# Pairing a minibinder with an edge strand of RimI

An exposed β-strand offers backbone hydrogen bonds that almost any sequence could make, so a binder must use its side chains to recognize the surroundings. On the bacterial N-alpha-acetyltransferase RimI, those include a helix that mixes positive, negative and nonpolar groups.

The target sequence is: MTASSIDIRRLTAADGALYRDIRLEALRASPEAFASAFEIESVRPIAWFAERLERASVLGAFSGGELAGIVGLVIGEGPKRQHKGMLVGMYVRSAARRAHVGRRLVDAALELAAQSVELVQLGVTKGNAPALRLYRSVGFVEYGLERHALKVDGRYHDEILMEKDLAGV

The starting minibinder, 72 residues long, is: MKKILFITVTRFPNKKGELVFLLTIAYVEEGESEEDEKKIKIPFKSLDEVKKYVKENYGYELPIENKSSVKQ

Co-folded model of the target and the binder:
Amino acid sequence: MTASSIDIRRLTAADGALYRDIRLEALRASPEAFASAFEIESVRPIAWFAERLERASVLGAFSGGELAGIVGLVIGEGPKRQHKGMLVGMYVRSAARRAHVGRRLVDAALELAAQSVELVQLGVTKGNAPALRLYRSVGFVEYGLERHALKVDGRYHDEILMEKDLAGV
Amino acid sequence: MKKILFITVTRFPNKKGELVFLLTIAYVEEGESEEDEKKIKIPFKSLDEVKKYVKENYGYELPIENKSSVKQ
Repeated sequence: MTASSIDIRRLTAADGALYRDIRLEALRASPEAFASAFEIESVRPIAWFAERLERASVLGAFSGGELAGIVGLVIGEGPKRQHKGMLVGMYVRSAARRAHVGRRLVDAALELAAQSVELVQLGVTKGNAPALRLYRSVGFVEYGLERHALKVDGRYHDEILMEKDLAGV
Repeated sequence: MKKILFITVTRFPNKKGELVFLLTIAYVEEGESEEDEKKIKIPFKSLDEVKKYVKENYGYELPIENKSSVKQ
């Protein structure tokens, strides 16, 4: 396999248009993978997405200067929860999947999380075998199941709850 | 013999608030599959230092722009 190089950085308000494009693409492509909906976010202006980037840590992976994937990290609120982080909004464009962009994004997000949290958690749609394999490969383990986590077009989707302990690493 | 799988540069502030350019080199040992990947992680203070290290130690020109990744 030919080595590939990717630049990963936090997206800022200046990236609002880029973020809007990839976020809406994700919501349309995999409605069962996200709690939000394309119909809700597609009517929001670029400024709304830019403000969201200022409130949350969203990492973007750039290949050849083009945004290839995103993942968000949300830190728990308040003194009882700030030791925990949640990975959210993971999406990789189909053209970039052969370059291990998903695993590289998660690895980068875990490096960022390790500076401020002791535990990282996420939910993945039951039956999403590629995502399950990815998260297991970077050391996430299952700790639960959320029945009927999402309802999309009248159909329920369970979520597998996974976590990685950063405190002993 | 090592086979390089990918090279990632990640930019984030360290605990002191200083910008870090973290070089991650993922590789596999001879005869191993990609599932057995290993990682080398080296922090640098600049993208130029990352590029120099990768060229000197692996002979690879990183196609990552220093100035194009900053707000213009």

All structures and outcomes here are computed, with no experiment behind them. Each variant carries mutations in the binder and is compared with its parent, the best design so far.

1. What happens with F to L at position 6 and I to S at position 7? Predicted affinity is lower. In the parent's first strand, F6 rests against target H100 and R104, while I7 pairs its backbone with target S4 and I6. The variant cannot be placed reliably on the target, so its contacts are unknown, though serine's weaker preference for strands may contribute.

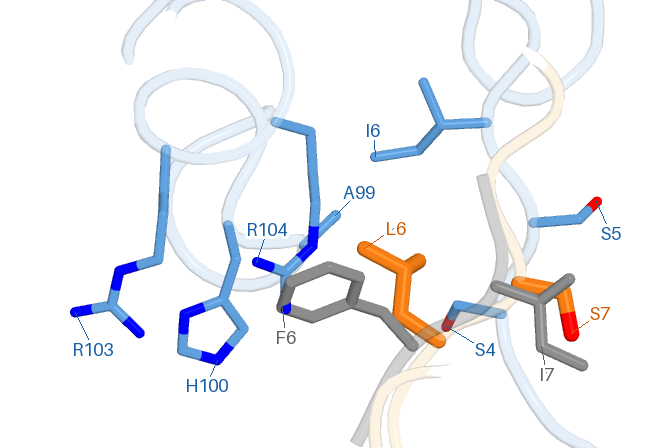
F to L at position 6 and I to S at position 7, with old side chains gray, new ones orange, and target residues including S4, I6, H100 and R104 blue. Here and below, any dashes link polar atoms that lie close in one sampled model; the text goes by what most predictions agree on, which may be fewer bonds.

2. How about I to F at position 7 with T to L at position 10? This variant is predicted to bind better and becomes the parent. F7 keeps the strand pairing and adds packing against target A3 and S5, though a backbone hydrogen bond to target R104 goes. L10 meets target I8 and A108, as threonine does, and also reaches target E111, which binder F12 releases. Fuller nonpolar packing probably helps, but neither mutation can be credited alone.

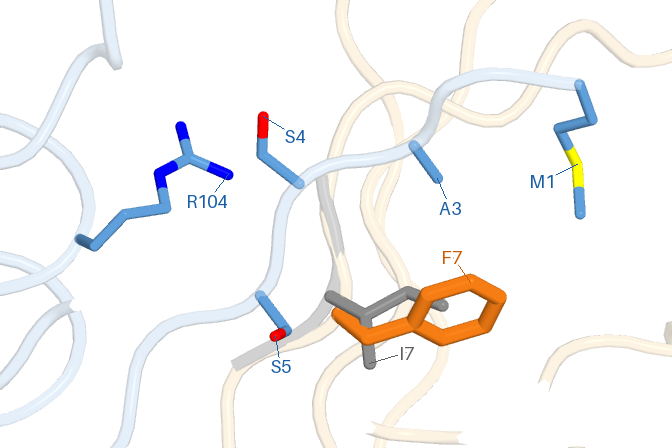
I to F at position 7, with target A3, S4, S5 and R104.

3. Does N to H at position 14 matter? The mutation is predicted to be harmful. Both side chains only graze target Q115, and binder L5 even gains a backbone hydrogen bond with target S4, so the contacts do not explain the loss.

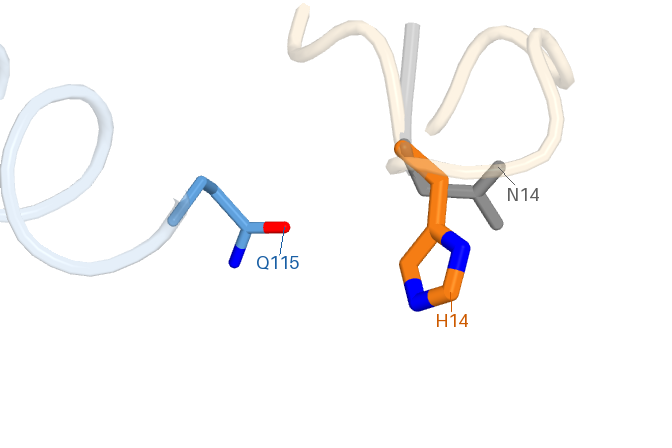
N to H at position 14, with target Q115.

4. What does K to S at position 71 do? It is predicted to be harmless, but with no gain the parent stays. Neither residue holds a lasting contact with the target from this spot in the binder's tail.

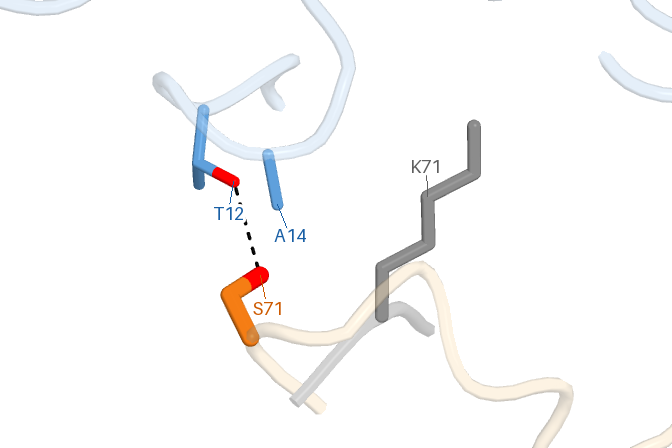
K to S at position 71, with target T12 and A14 and the parent overlaid on the variant's pose.

5. What follows from K to I at position 15 and A to L at position 26? The variant is inferior by the score. In the second strand, L26 packs against target R104, which alanine hardly reaches, and binder T8 shifts its packing from target I8 to R104. Meanwhile, loop residue 15 loses its contact with target Q115. Either that loss or the shift at T8 could outweigh the new packing.

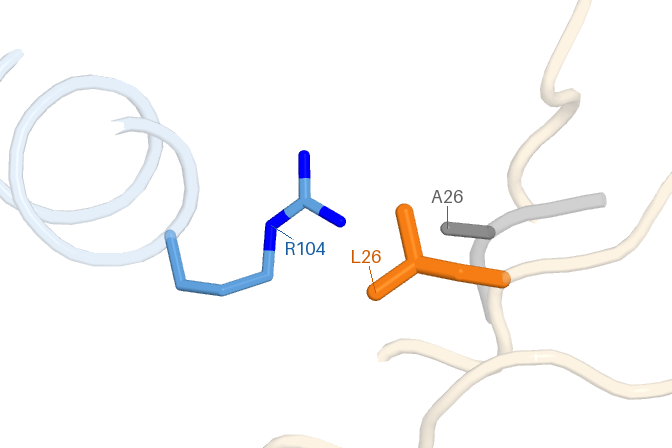
A to L at position 26, with target R104.

6. How does the binder respond to T to S at position 8, L to R at position 10 and K to R at position 41? Predicted affinity is far lower. In the parent, T8 and L10 cover target I8, L10 also meets target A108 and E111, and K41 forms salt bridges with target D107 and E111. No trustworthy pose emerges for the variant. Putting arginine's charge on a nonpolar patch is a plausible cause, though the other mutations may share the blame.

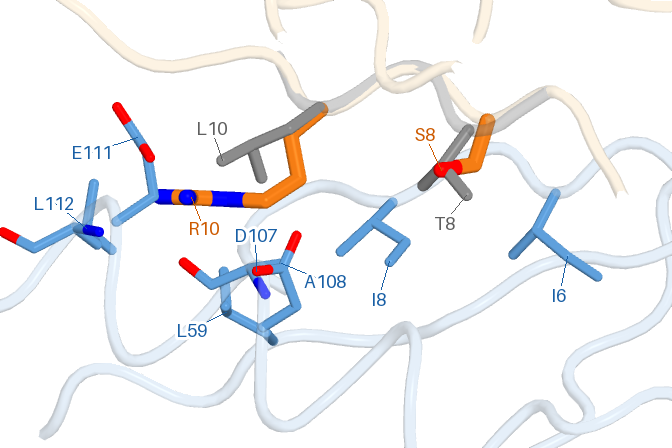
L to R at position 10 and T to S at position 8, overlaid on the parent's pose, with target I8, A108 and E111.

7. What about E to K at position 37? The binder is predicted to bind worse. Its loop residue E37 forms salt bridges with target R103 and R104, whereas K37 loses both and sets a positive charge beside R103. Since this is the only mutation, trading attraction for repulsion is the likely reason.

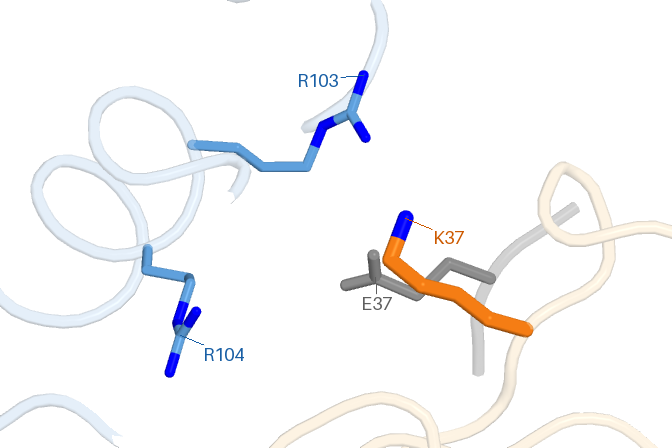
E to K at position 37, with target R103 and R104.

8. Where do F to S at position 7 and I to V at position 64 lead? By the score, the result is far inferior. S7 keeps the backbone hydrogen bonds to target S4 and I6 but loses the ring's packing against target A3 and S5. The shorter V64 also lets go of target D7. The two effects cannot be separated, but together they suggest that strand pairing needs support from side chains.

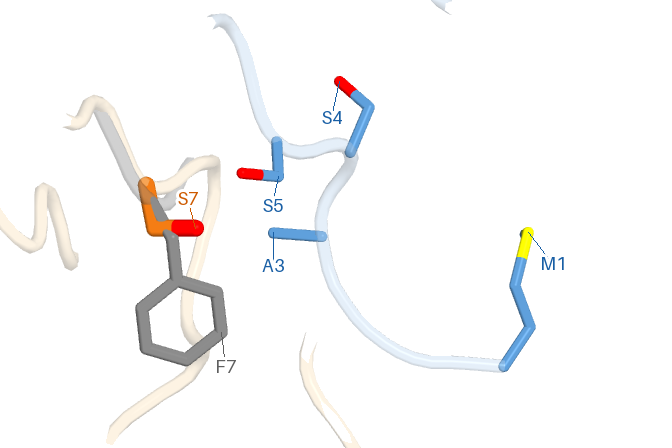
F to S at position 7, with target M1, A3, S4 and S5.

9. What comes of F to E at position 6, K to H at position 39 and Y to F at position 60? Predicted affinity is higher, and all three pass into the new parent. E6 gives up the ring's contacts with target A99 and H100 but gains a salt bridge with target R104 and a hydrogen bond to target S4. Binder L5 also pairs its backbone with that serine. H39 loses lysine's salt bridge to target D107, and position 60 remains at the fringe. E6 seems the likeliest contributor, although it is not tested alone.

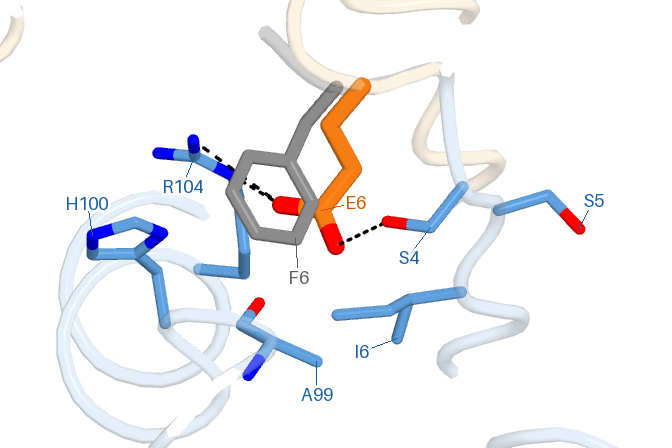
F to E at position 6, with target S4, I6, A99, H100 and R104.

10. Does E to R at position 34 make a difference? Predicted affinity is about the same, so the parent stays. E34 only skims target H100 and R103, while R34 packs against H100 and hydrogen-bonds to it. However, R34 also brings positive charge near target R104, and binder E6 loses some contacts, so gains and losses may cancel.

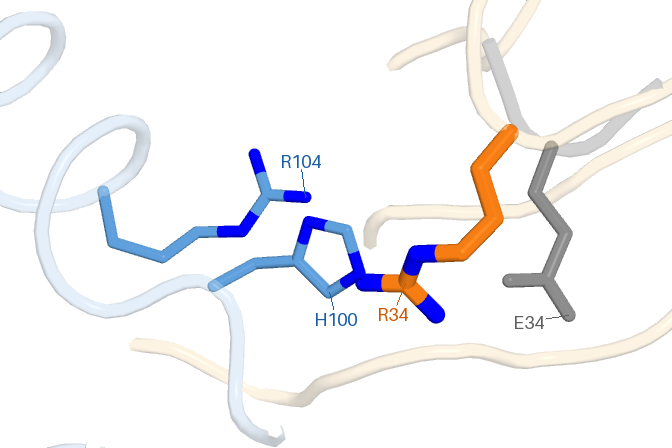
E to R at position 34, with target H100 and R104.

11. How do I to W at position 4 and H to N at position 39 fare? The variant is about level by the score and is not kept. I4 brushes target A3, whereas the larger W4 lies against target H100. N39 drops histidine's faint contacts with target R104 and D107. Losses elsewhere, including binder F7's packing against target A3, may offset what the tryptophan adds.

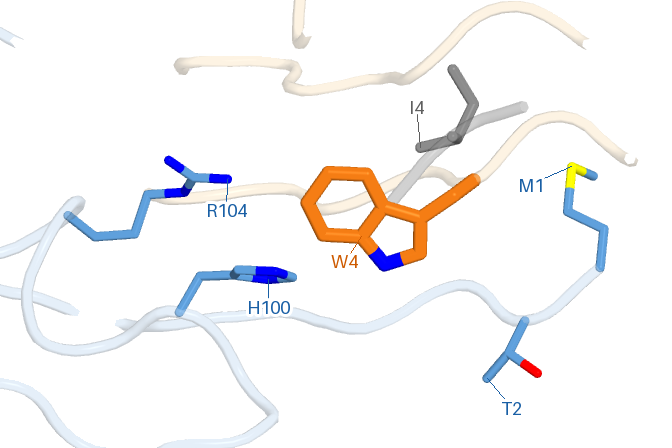
I to W at position 4, with target M1, T2, H100 and R104 and the parent overlaid on the variant's pose.

12. What is the effect of V to I at position 9, L to F at position 22 and E to Q at position 35? Together they are predicted to be harmful. I9 retains the backbone pairing with target I6 and I8, and F22 still meets target E111. Q35 loses a marginal contact with target R103. Elsewhere, binder E37 loses its salt bridge to that arginine and binder K15 comes off target Q115, indirect changes that may account for the decline.

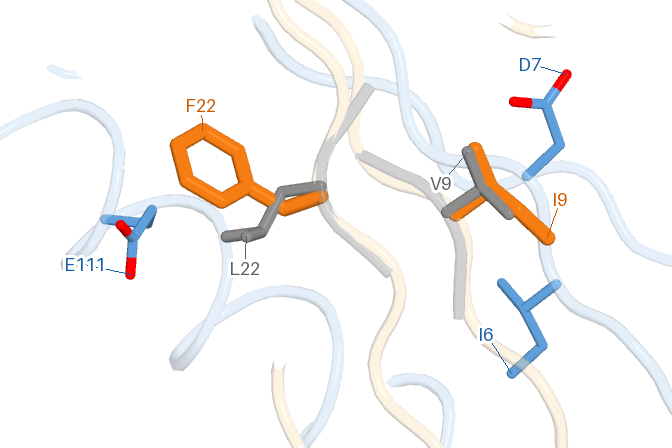
V to I at position 9 and L to F at position 22, with target I6, D7 and E111.

13. And E to D at position 6? This variant is superior by the score and becomes the parent. D6 keeps the salt bridge with target R104, packs against target S4 in place of a hydrogen bond, and no longer touches target I6. Binder E34 gains a hydrogen bond to target H100, while binder L5 loses its backbone bond to target S4. The gain belongs to this one mutation, perhaps because a shorter acid gives up less freedom in holding the same arginine.

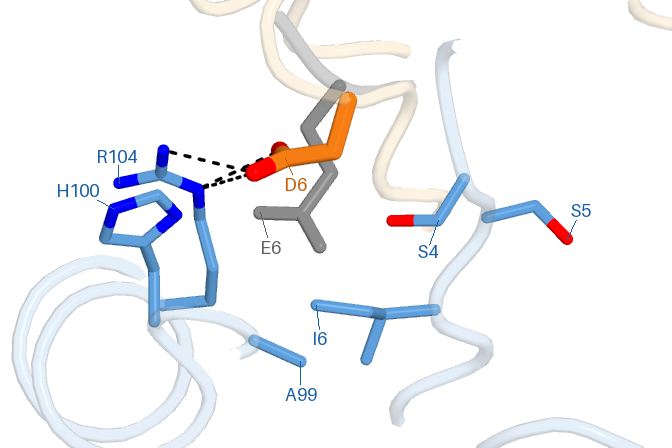
E to D at position 6, with target S4, I6, H100 and R104.

14. What changes with S to P at position 69 and K to N at position 71? The pair is predicted to be harmless but no real help, and the parent is retained. Both positions lie in the tail, without a stable hold on the target before or after.

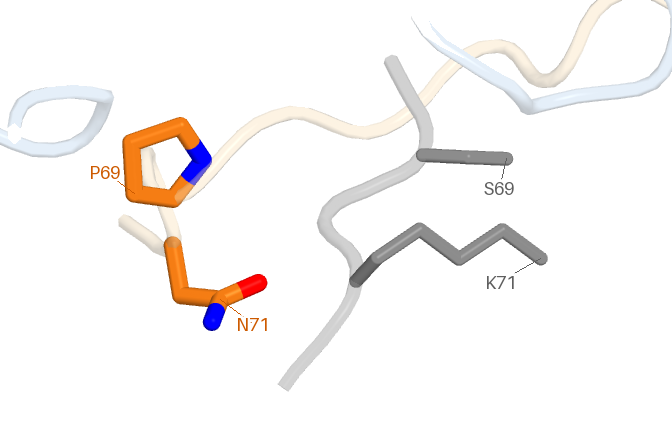
S to P at position 69 and K to N at position 71, with the parent overlaid on the variant's pose and no target residue near enough to draw.

15. How do L to F at position 5, L to V at position 22 and E to Q at position 34 play out? The variant is predicted to bind worse. F5 gains backbone hydrogen bonding to target S4, and Q34 keeps the hydrogen bond to target H100 but loses the backbone one to target R103. The smaller V22 scarcely reaches target E111, and binder K41 loses both its packing there and its salt bridge with target D107. A looser grip on the helix's acidic side may be responsible.

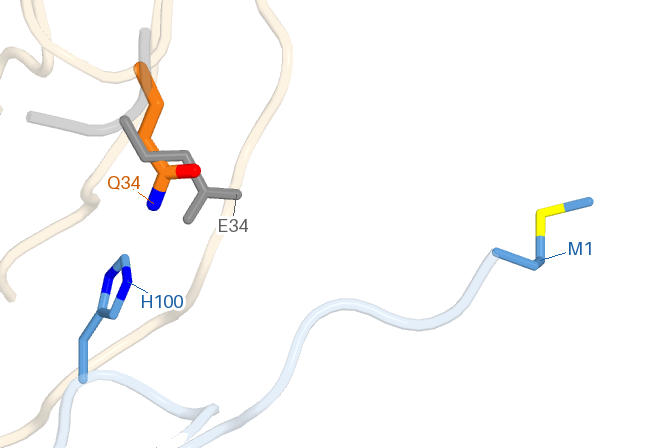
E to Q at position 34, with target M1 and H100.

The best design overall is variant 13, which is predicted to bind far better than the start. It carries F to D at position 6, I to F at position 7, T to L at position 10, K to H at position 39 and Y to F at position 60.

Its sequence is: MKKILDFTVLRFPNKKGELVFLLTIAYVEEGESEEDEKHIKIPFKSLDEVKKYVKENYGFELPIENKSSVKQ

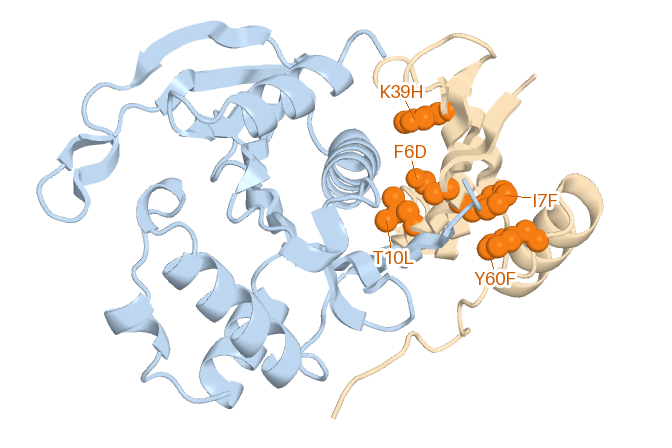
The whole final complex, with the target pale blue, the binder pale orange and side chains that differ from the start as orange spheres.

The predictions favor a binder whose first strand pairs with target S4, I6 and I8 through the backbone at positions 7, 9 and 11. Along that strand, they favor a short acid at position 6 for target R104. They also favor the combination of an aromatic ring at 7, beside target A3, and leucine at 10, over target I8 and A108.

Around this core, the best model matches charges: binder E37 faces target R103 and R104, binder K41 faces target D107 and E111, and binder R11 faces target D7. Binder K15, L22 and I64 add packing at the edges, while positions 69 and 71 tolerate the mutations tried. The predictions argue against lysine at 37 and histidine at 14. Less certainly, because these come with other mutations, they also disfavor serine at 7, arginine at 10 and replacing the leucine at 22 with phenylalanine or valine.